# Nanobody substitutions at the YojE interface

The target is YojE, from Bacillaceae.

Target sequence: MDGKDLLHAYRQLWVNRSLTVEKNEIETLFIAIEKDLKDEMTHPRLRKSFNEKFHLAIKRIVSSLLSDNQKVKLIDCHIVVLEKLKKNNEGER

Starting nanobody, numbered sequentially along the chain: QVQLQESGGGLVQAGGSLRLSCAASGATFSDLPLGWYRQAPGKEREFVAAILGGVVRLFRDSVKGRFTISRDNAKNTVYLQMNSLKPEDTAVYYCAALDRDGDGFYTYWGQGTQVTVSS

Predicted complex (target, then binder):
């Protein structure tokens, strides 16, 4: 499984999502995960926390028709992004 | 800014092995993805292998089982071990590192190292 395949698997978690693929599918994937965990598509006053969004993302992955290997890889990516966001948020305090 | 320098390329016969190194300067590698891409003449750059943070590694299907990827945090270096090389592996190999700058992610690229596999 390469980065293109992993990004394709991520897209399958969504009913109708279009991610513009540049030359770097891994970069595109991590940008998309970060935007989801920051709840960027929601009005700022209604945004969920990083942890709430992470919980929802994990449930989406586990409940999907993806293979177990795809699920593990996507879950690991979400863990990496969550940890980075929490570290940056602590540093901004 | 992270600056990446590849080394270890060269000419090797089919079935042989090479180890590529990518050293970072100006900053240490983050816990974000590190990897390798390659580009043969007249073709688009293609993914080869990456480390996705912790334990997860990705490989292009055509190199899976022949290539391994590792990092040495003490040396700020990522390695690509290439075994059972084929003429089809001939390309310029680029190191790539994902990093965060402010509120965005950016991919930093090395200048490339040539790998030539003769039949």
């Amino acid at each position: 499984m390469d980065g293109k395949d992993l990004l394709h698997a991520y897209r399958q978690l969504w009913v109708n999502r279009s991610l513009t693929v540049e030359k770097n599918e891994i970069e595109t994937l991590f940008i998309a995960i970060e935007k989801d965990l920051k709840d960027e598509m929601t009005h700022p006053r209604l945004r969920k926390s990083f942890n709430e969004k992470f919980h929802l993302a994990i449930k989406r992955i586990v409940s999907s028709l993806l293979s177990d290997n795809q699920k593990v890889k996507l879950i690991d990516c979400h863990i990496v992004v969550l940890e980075k966001l929490k570290k940056n948020n602590e540093g901004e305090r | 800014q992270v600056q990446l320098q590849e080394s270890g390329g060269g000419l090797v016969q089919a079935g042989g092995s090479l180890r590529l190194s990518c050293a970072a300067s100006g900053a240490t590698f983050s816990d974000l993805p590190l990897g390798w891409y390659r580009q043969a003449p007249g073709k688009e750059r293609e993914f080869v292998a990456a480390i996705l943070g912790g334990v997860v590694r990705l490989f292009r299907d055509s190199v899976k089982g022949r290539f391994t990827i590792s990092r040495d945090n003490a040396k700020n270096t990522v390695y690509l071990q290439m075994n059972s090389l084929k003429p089809e592996d001939t390309a310029v190999y680029y190191c790539a590192a994902l990093d965060r700058d402010g509120d965005g992610f950016y991919t930093y690229w090395g200048q490339g190292t040539q790998v030539t596999v003769s039949s």

All structures and binding effects described here are computed; none are measured.

Mutant 1. Thr28Ile + Tyr106His changes the binder's CDR1 and CDR3. The starting design has no reliable placement on YojE, so the old residues' contacts are unknown. The pair is predicted to be highly beneficial for binding, and it becomes the running best. Ile28 makes no consistent contact and His106 only grazes target Glu27, so the contacts do not explain the gain or show which substitution supplies it.

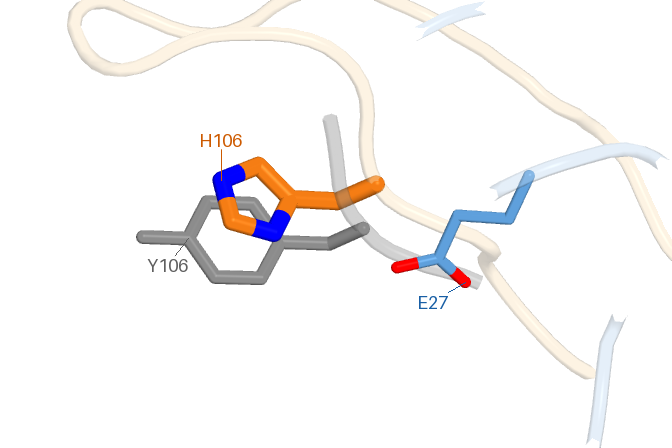
Tyr106His near target Glu27, with the old side chain in gray, the new one in orange and the target residue in blue. Throughout, dashed lines are the polar contacts of just the one model drawn; the description keeps to bonds found in a majority of the models.

Mutant 2. Leu52Asp replaces a CDR2 leucine that rests against target Ile26, Phe30 and Cys77. If it is introduced, binding is predicted to weaken sharply, so leucine stays. The binder can no longer be placed with confidence, probably because a charged carboxylate is costly to bury against this nonpolar patch.

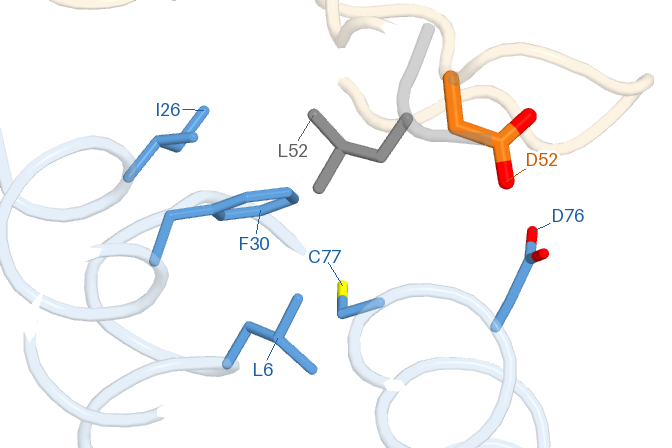
Leu52Asp, overlaid on the earlier design's pose, with target Ile26, Phe30 and Cys77.

Mutant 3. Leu52Gln + Leu98Tyr changes the same leucine and one in CDR3 that lies against target Ile26, Glu27 and Phe30. In the prediction, the pair seems to hurt binding badly and is set aside. No dependable complex emerges. Glutamine is polar like aspartate, which fits a need for a hydrophobic residue at 52, although the bulkier Tyr98 may also contribute.

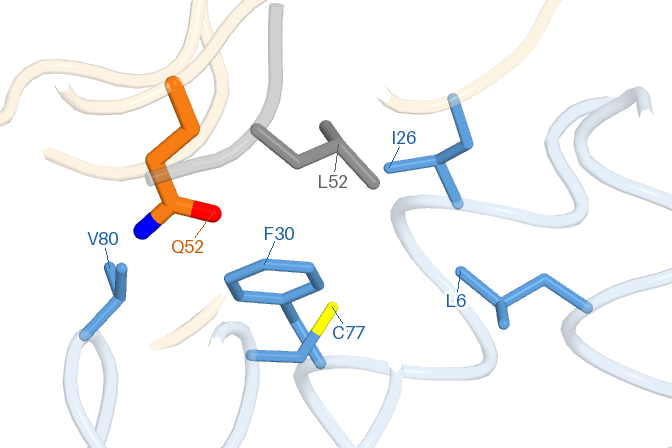
Leu52Gln, overlaid on the earlier design's pose, with target Ile26, Phe30 and Cys77.

Mutant 4. Val55Gln + Gly104Glu alters binder residues that only brush target Asp76 and Glu34, respectively. This variant is predicted to bind worse and is not kept. Gln55 finds no steady partner, while Glu104 stays in marginal contact with Glu34. Bringing two acidic groups together may be unfavorable, but such faint contacts explain little.

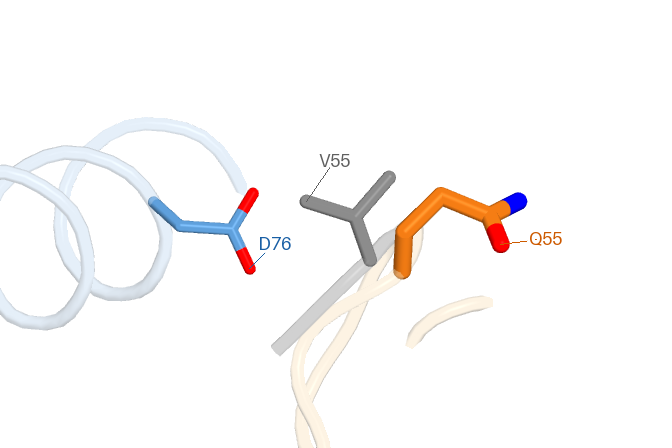
Val55Gln beside target Asp76.

Mutant 5. Leu58Tyr + Arg100Gly changes CDR2 and CDR3. Binder Leu58 sits against target Met1, Asp2, Leu6 and Lys73, while Arg100 forms a salt bridge with target Glu34, near the like-charged Lys38. The pair is expected to be very detrimental relative to the running best, which stands. The model gives no trustworthy binding position. Glycine cannot make the salt bridge and tyrosine may crowd the leucine's site, so either could be responsible.

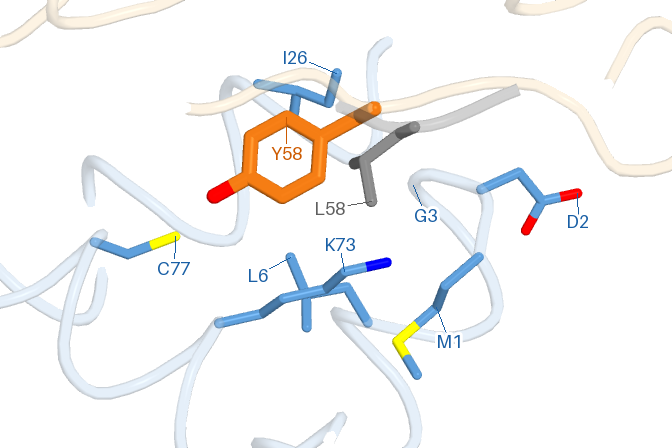
Leu58Tyr among target Met1, Asp2, Leu6 and Lys73.

Mutant 6. Gly54Arg + Phe59Tyr changes two CDR2 residues: Gly54 grazes target Asp76, and Phe59 shares a backbone-to-backbone hydrogen bond with target Met1. With both introduced, binding is expected to improve, and they join the running best. Arg54 makes a backbone hydrogen bond to Asp76 and a salt bridge with target Glu83, while Tyr59 keeps the Met1 bond. Binder Val55 also gains a backbone bond to Asp76, though Leu58 leaves target Leu6. Arginine plausibly suits this acidic stretch, but its effect cannot be separated from the tyrosine's.

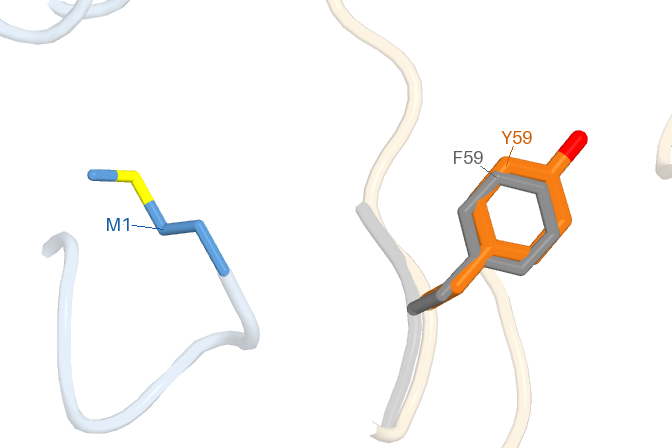
Phe59Tyr beside target Met1.

Mutant 7. Arg54Tyr + Leu98Arg replaces the arginine that engages target Asp76 and Glu83, and the leucine now against target Glu27 and Phe30. As modelled, the pair seems to hurt binding severely and is discarded. The binder has no reliable placement. Losing the salt bridge, pressing a charge against Phe30, or both could account for this.

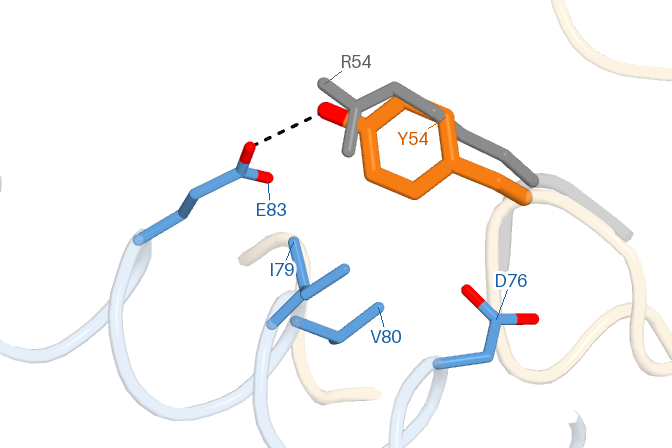
Arg54Tyr with target Asp76, Ile79, Val80 and Glu83.

Mutant 8. Thr107His replaces a CDR3 threonine that hydrogen-bonds to target Asn24 and Glu27. The variant is predicted to bind about equally well, and the running best keeps threonine. His107 leans on the same two residues without those bonds, and binder Leu58 loses contact with target Lys73. The ring's packing may roughly offset what is lost.

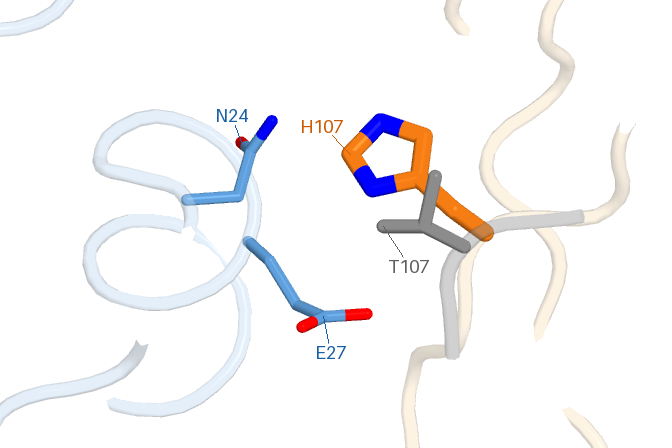
Thr107His beside target Asn24 and Glu27.

Mutant 9. Val56Tyr + Phe105Tyr introduces two tyrosines. Binder Val56 contacts target Lys73 and Asp76, with a backbone hydrogen bond to the latter, while Phe105 nestles among target Phe30, Glu34, Val81 and Lys84. The pair is computed to be detrimental to binding and is not carried forward. Tyr56 reaches target Val72, but both it and binder Arg54 lack their former backbone bonds to Asp76. Tyr105 hydrogen-bonds to Glu34 and meets target Ile31, yet leaves Val81 and Lys84. The larger side chains may shift both loops out of a better fit.

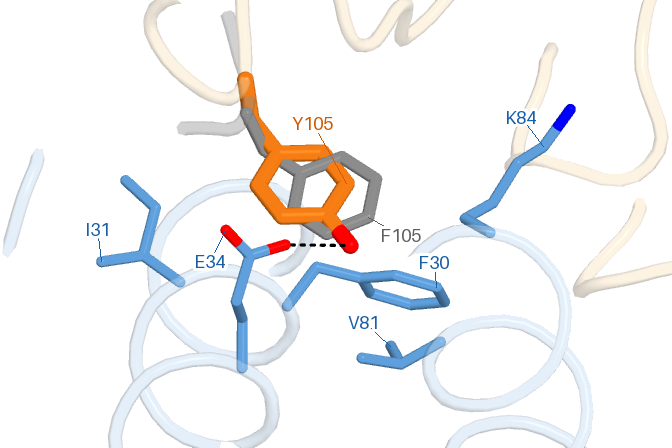
Phe105Tyr among target Phe30, Ile31, Glu34, Val81 and Lys84.

Mutant 10. Ala50Leu enlarges a CDR2 residue that just reaches target Ile26. If it is introduced, binding is predicted to weaken, so alanine remains. Leu50 does pack against Ile26, but binder Phe47 and Leu52 both lose that contact, and Arg54 loses its backbone bond to target Asp76. The added bulk apparently displaces neighbors that already cover this spot.

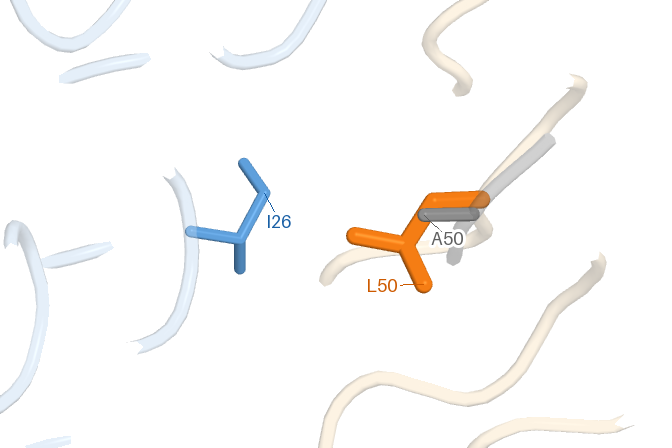
Ala50Leu beside target Ile26.

Mutant 11. Asp31Glu + Val55Gly lengthens a CDR1 residue salt-bridged to target Lys87 and removes a side chain resting on target Asp76, where Val55 also makes a backbone bond. The variant is expected to bind worse, leaving the running best unchanged. Glu31 preserves the salt bridge, but Gly55 hardly contacts Asp76, and binder Leu52 comes away from target Ile26, Phe30 and Cys77. Glycine's flexibility may loosen CDR2, though Glu31 could share the blame.

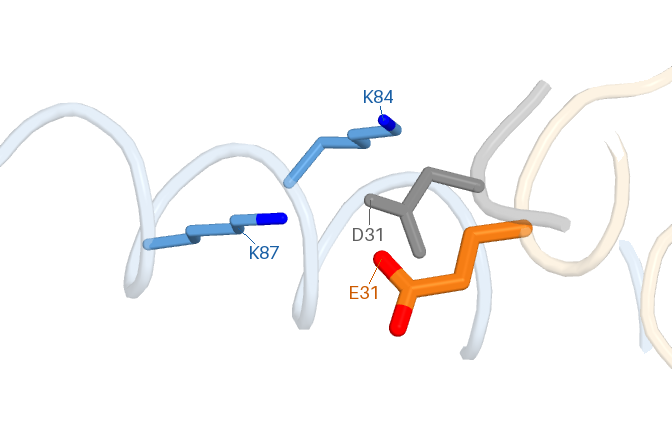
Asp31Glu near target Lys84 and Lys87.

Mutant 12. Leu98Met + Phe105Ile swaps two hydrophobic CDR3 residues. Leu98 touches target Glu27 and Phe30, and Phe105 touches target Phe30, Glu34, Val81 and Lys84. As computed, the pair seems to hurt binding, and neither substitution is kept. Met98 trades Phe30 for target Ile26, while Ile105 trades Val81 and Lys84 for target Ile31. Binder Val56 and Thr107 also lose hydrogen bonds, to target Asp76 and Asn24 respectively. Shape appears to matter here as well as hydrophobicity.

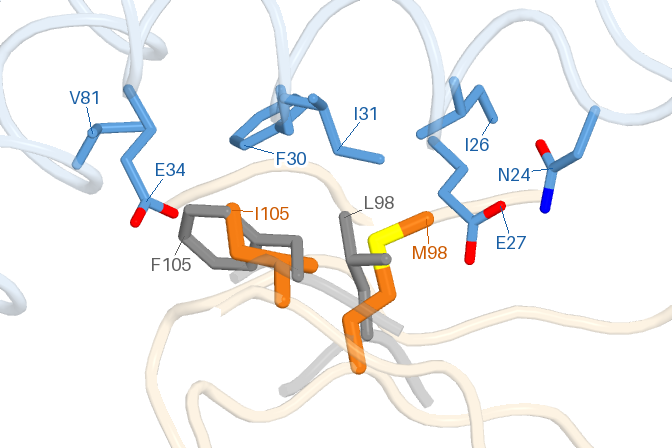
Leu98Met + Phe105Ile with target Ile26, Glu27, Phe30, Ile31, Glu34 and Val81.

Mutant 13. Gly53Met adds a side chain where CDR2 skims target Asp76 and Val80. It is predicted to be detrimental relative to the running best, so glycine stays. Met53 packs against both residues, and binder Leu58 and Tyr59 gain contacts. However, binder Leu52 leaves target Ile26 and Cys77, and Arg54 loses its backbone bond to Asp76. A side chain here may wedge the loop out of position.

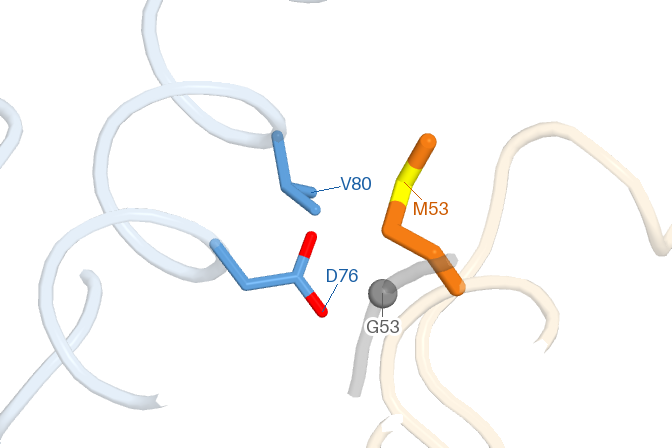
Gly53Met beside target Asp76 and Val80.

Mutant 14. Gly53Lys + Val56Asn changes that same glycine and the valine against target Lys73 and Asp76. This variant is predicted to bind far worse and is set aside. Lys53 contacts target Val80 and forms a salt bridge with Glu83, while Asn56 bonds to the Lys73 backbone but gives up the backbone bond to Asp76. Binder Leu52 and Arg54 suffer the same losses as with Met53, again suggesting that new contacts cannot repay a displaced loop. Asn56 may add to the cost.

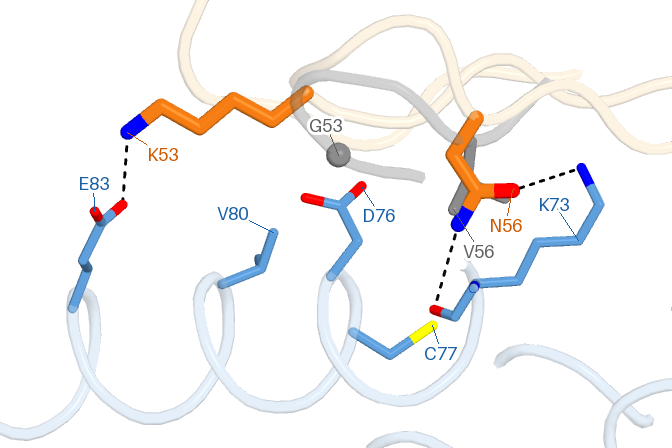
Gly53Lys + Val56Asn with target Lys73, Asp76, Val80 and Glu83.

Mutant 15. Val56Thr exchanges a methyl for a hydroxyl on the binder residue that touches target Lys73 and Asp76. With it introduced, binding is expected to improve, and the mutant becomes the running best. Thr56 retains valine's packing and backbone bond and adds a side-chain hydrogen bond to Asp76. Binder Phe105 also gains a backbone bond to target Glu34. Unlike tyrosine or asparagine, threonine keeps valine's compact, branched shape, which probably lets it add a bond without disturbing the loop.

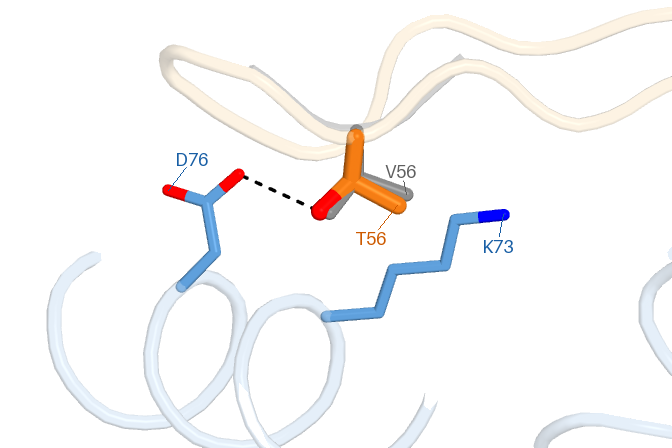
Val56Thr beside target Lys73 and Asp76.

Mutant 16. Leu58Lys replaces the CDR2 leucine lying against target Met1, Asp2, Leu6 and Lys73. In the prediction, it seems to hurt binding greatly, and leucine is retained. Lys58 still contacts Asp2 and Leu6 but no longer packs against Met1 or Lys73, and its charge sits close to that of Lys73. Repulsion and poorer nonpolar packing are the likely causes.

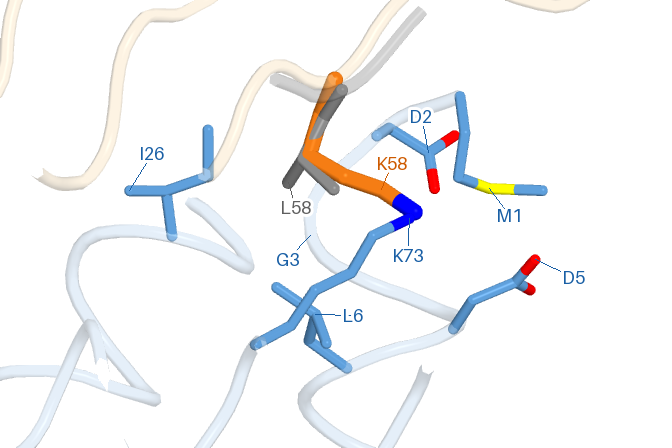
Leu58Lys among target Met1, Asp2, Leu6 and Lys73.

The best design overall is mutant 15, which carries Thr28Ile + Gly54Arg + Val56Thr + Phe59Tyr + Tyr106His. It has a confidently modelled interface and is predicted to bind far better than the start.

Final sequence: QVQLQESGGGLVQAGGSLRLSCAASGAIFSDLPLGWYRQAPGKEREFVAAILGRVTRLYRDSVKGRFTISRDNAKNTVYLQMNSLKPEDTAVYYCAALDRDGDGFHTYWGQGTQVTVSS

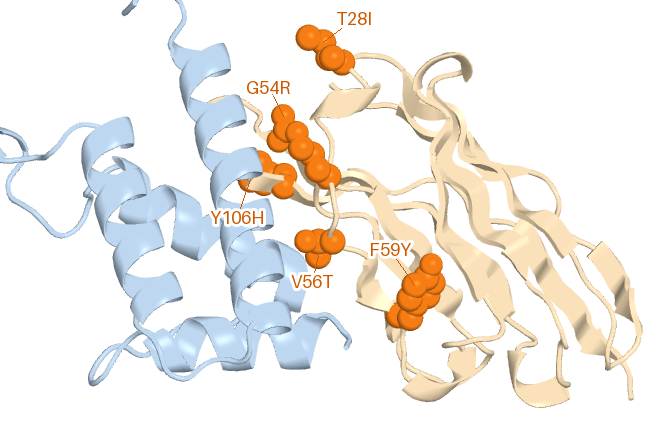
The whole final complex, with YojE in pale blue, the binder in pale orange and the side chains that differ from the start as orange spheres.

The predictions favor a binder that covers YojE's nonpolar surface with closely fitting hydrophobic side chains. Binder Leu52, on target Ile26, Phe30 and Cys77, and Leu58, by target Met1, Leu6 and Lys73, have the clearest support. Binder Pro33, Phe47, Leu98 and Phe105 extend this packing.

Around that core, the favored design meets target Asp76 with the backbone of residues 54 to 56 and a small, branched hydrogen-bond donor at 56. Its charges complement the target's: binder Arg54 pairs with Glu83, Arg100 with Glu34, Asp31 with Lys87 and Asp99 with Lys84. Position 107 accepts threonine or histidine, and Ile28 and His106 are worth keeping together, although their predicted benefit is unexplained.

The predictions argue against aspartate at 52, lysine at 58 and added bulk at 50 or 53. Paired substitutions also suggest caution in reshaping 98 or 105. Against this target, a new contact looks most useful when it leaves Leu52's packing and the bonds to Asp76 intact.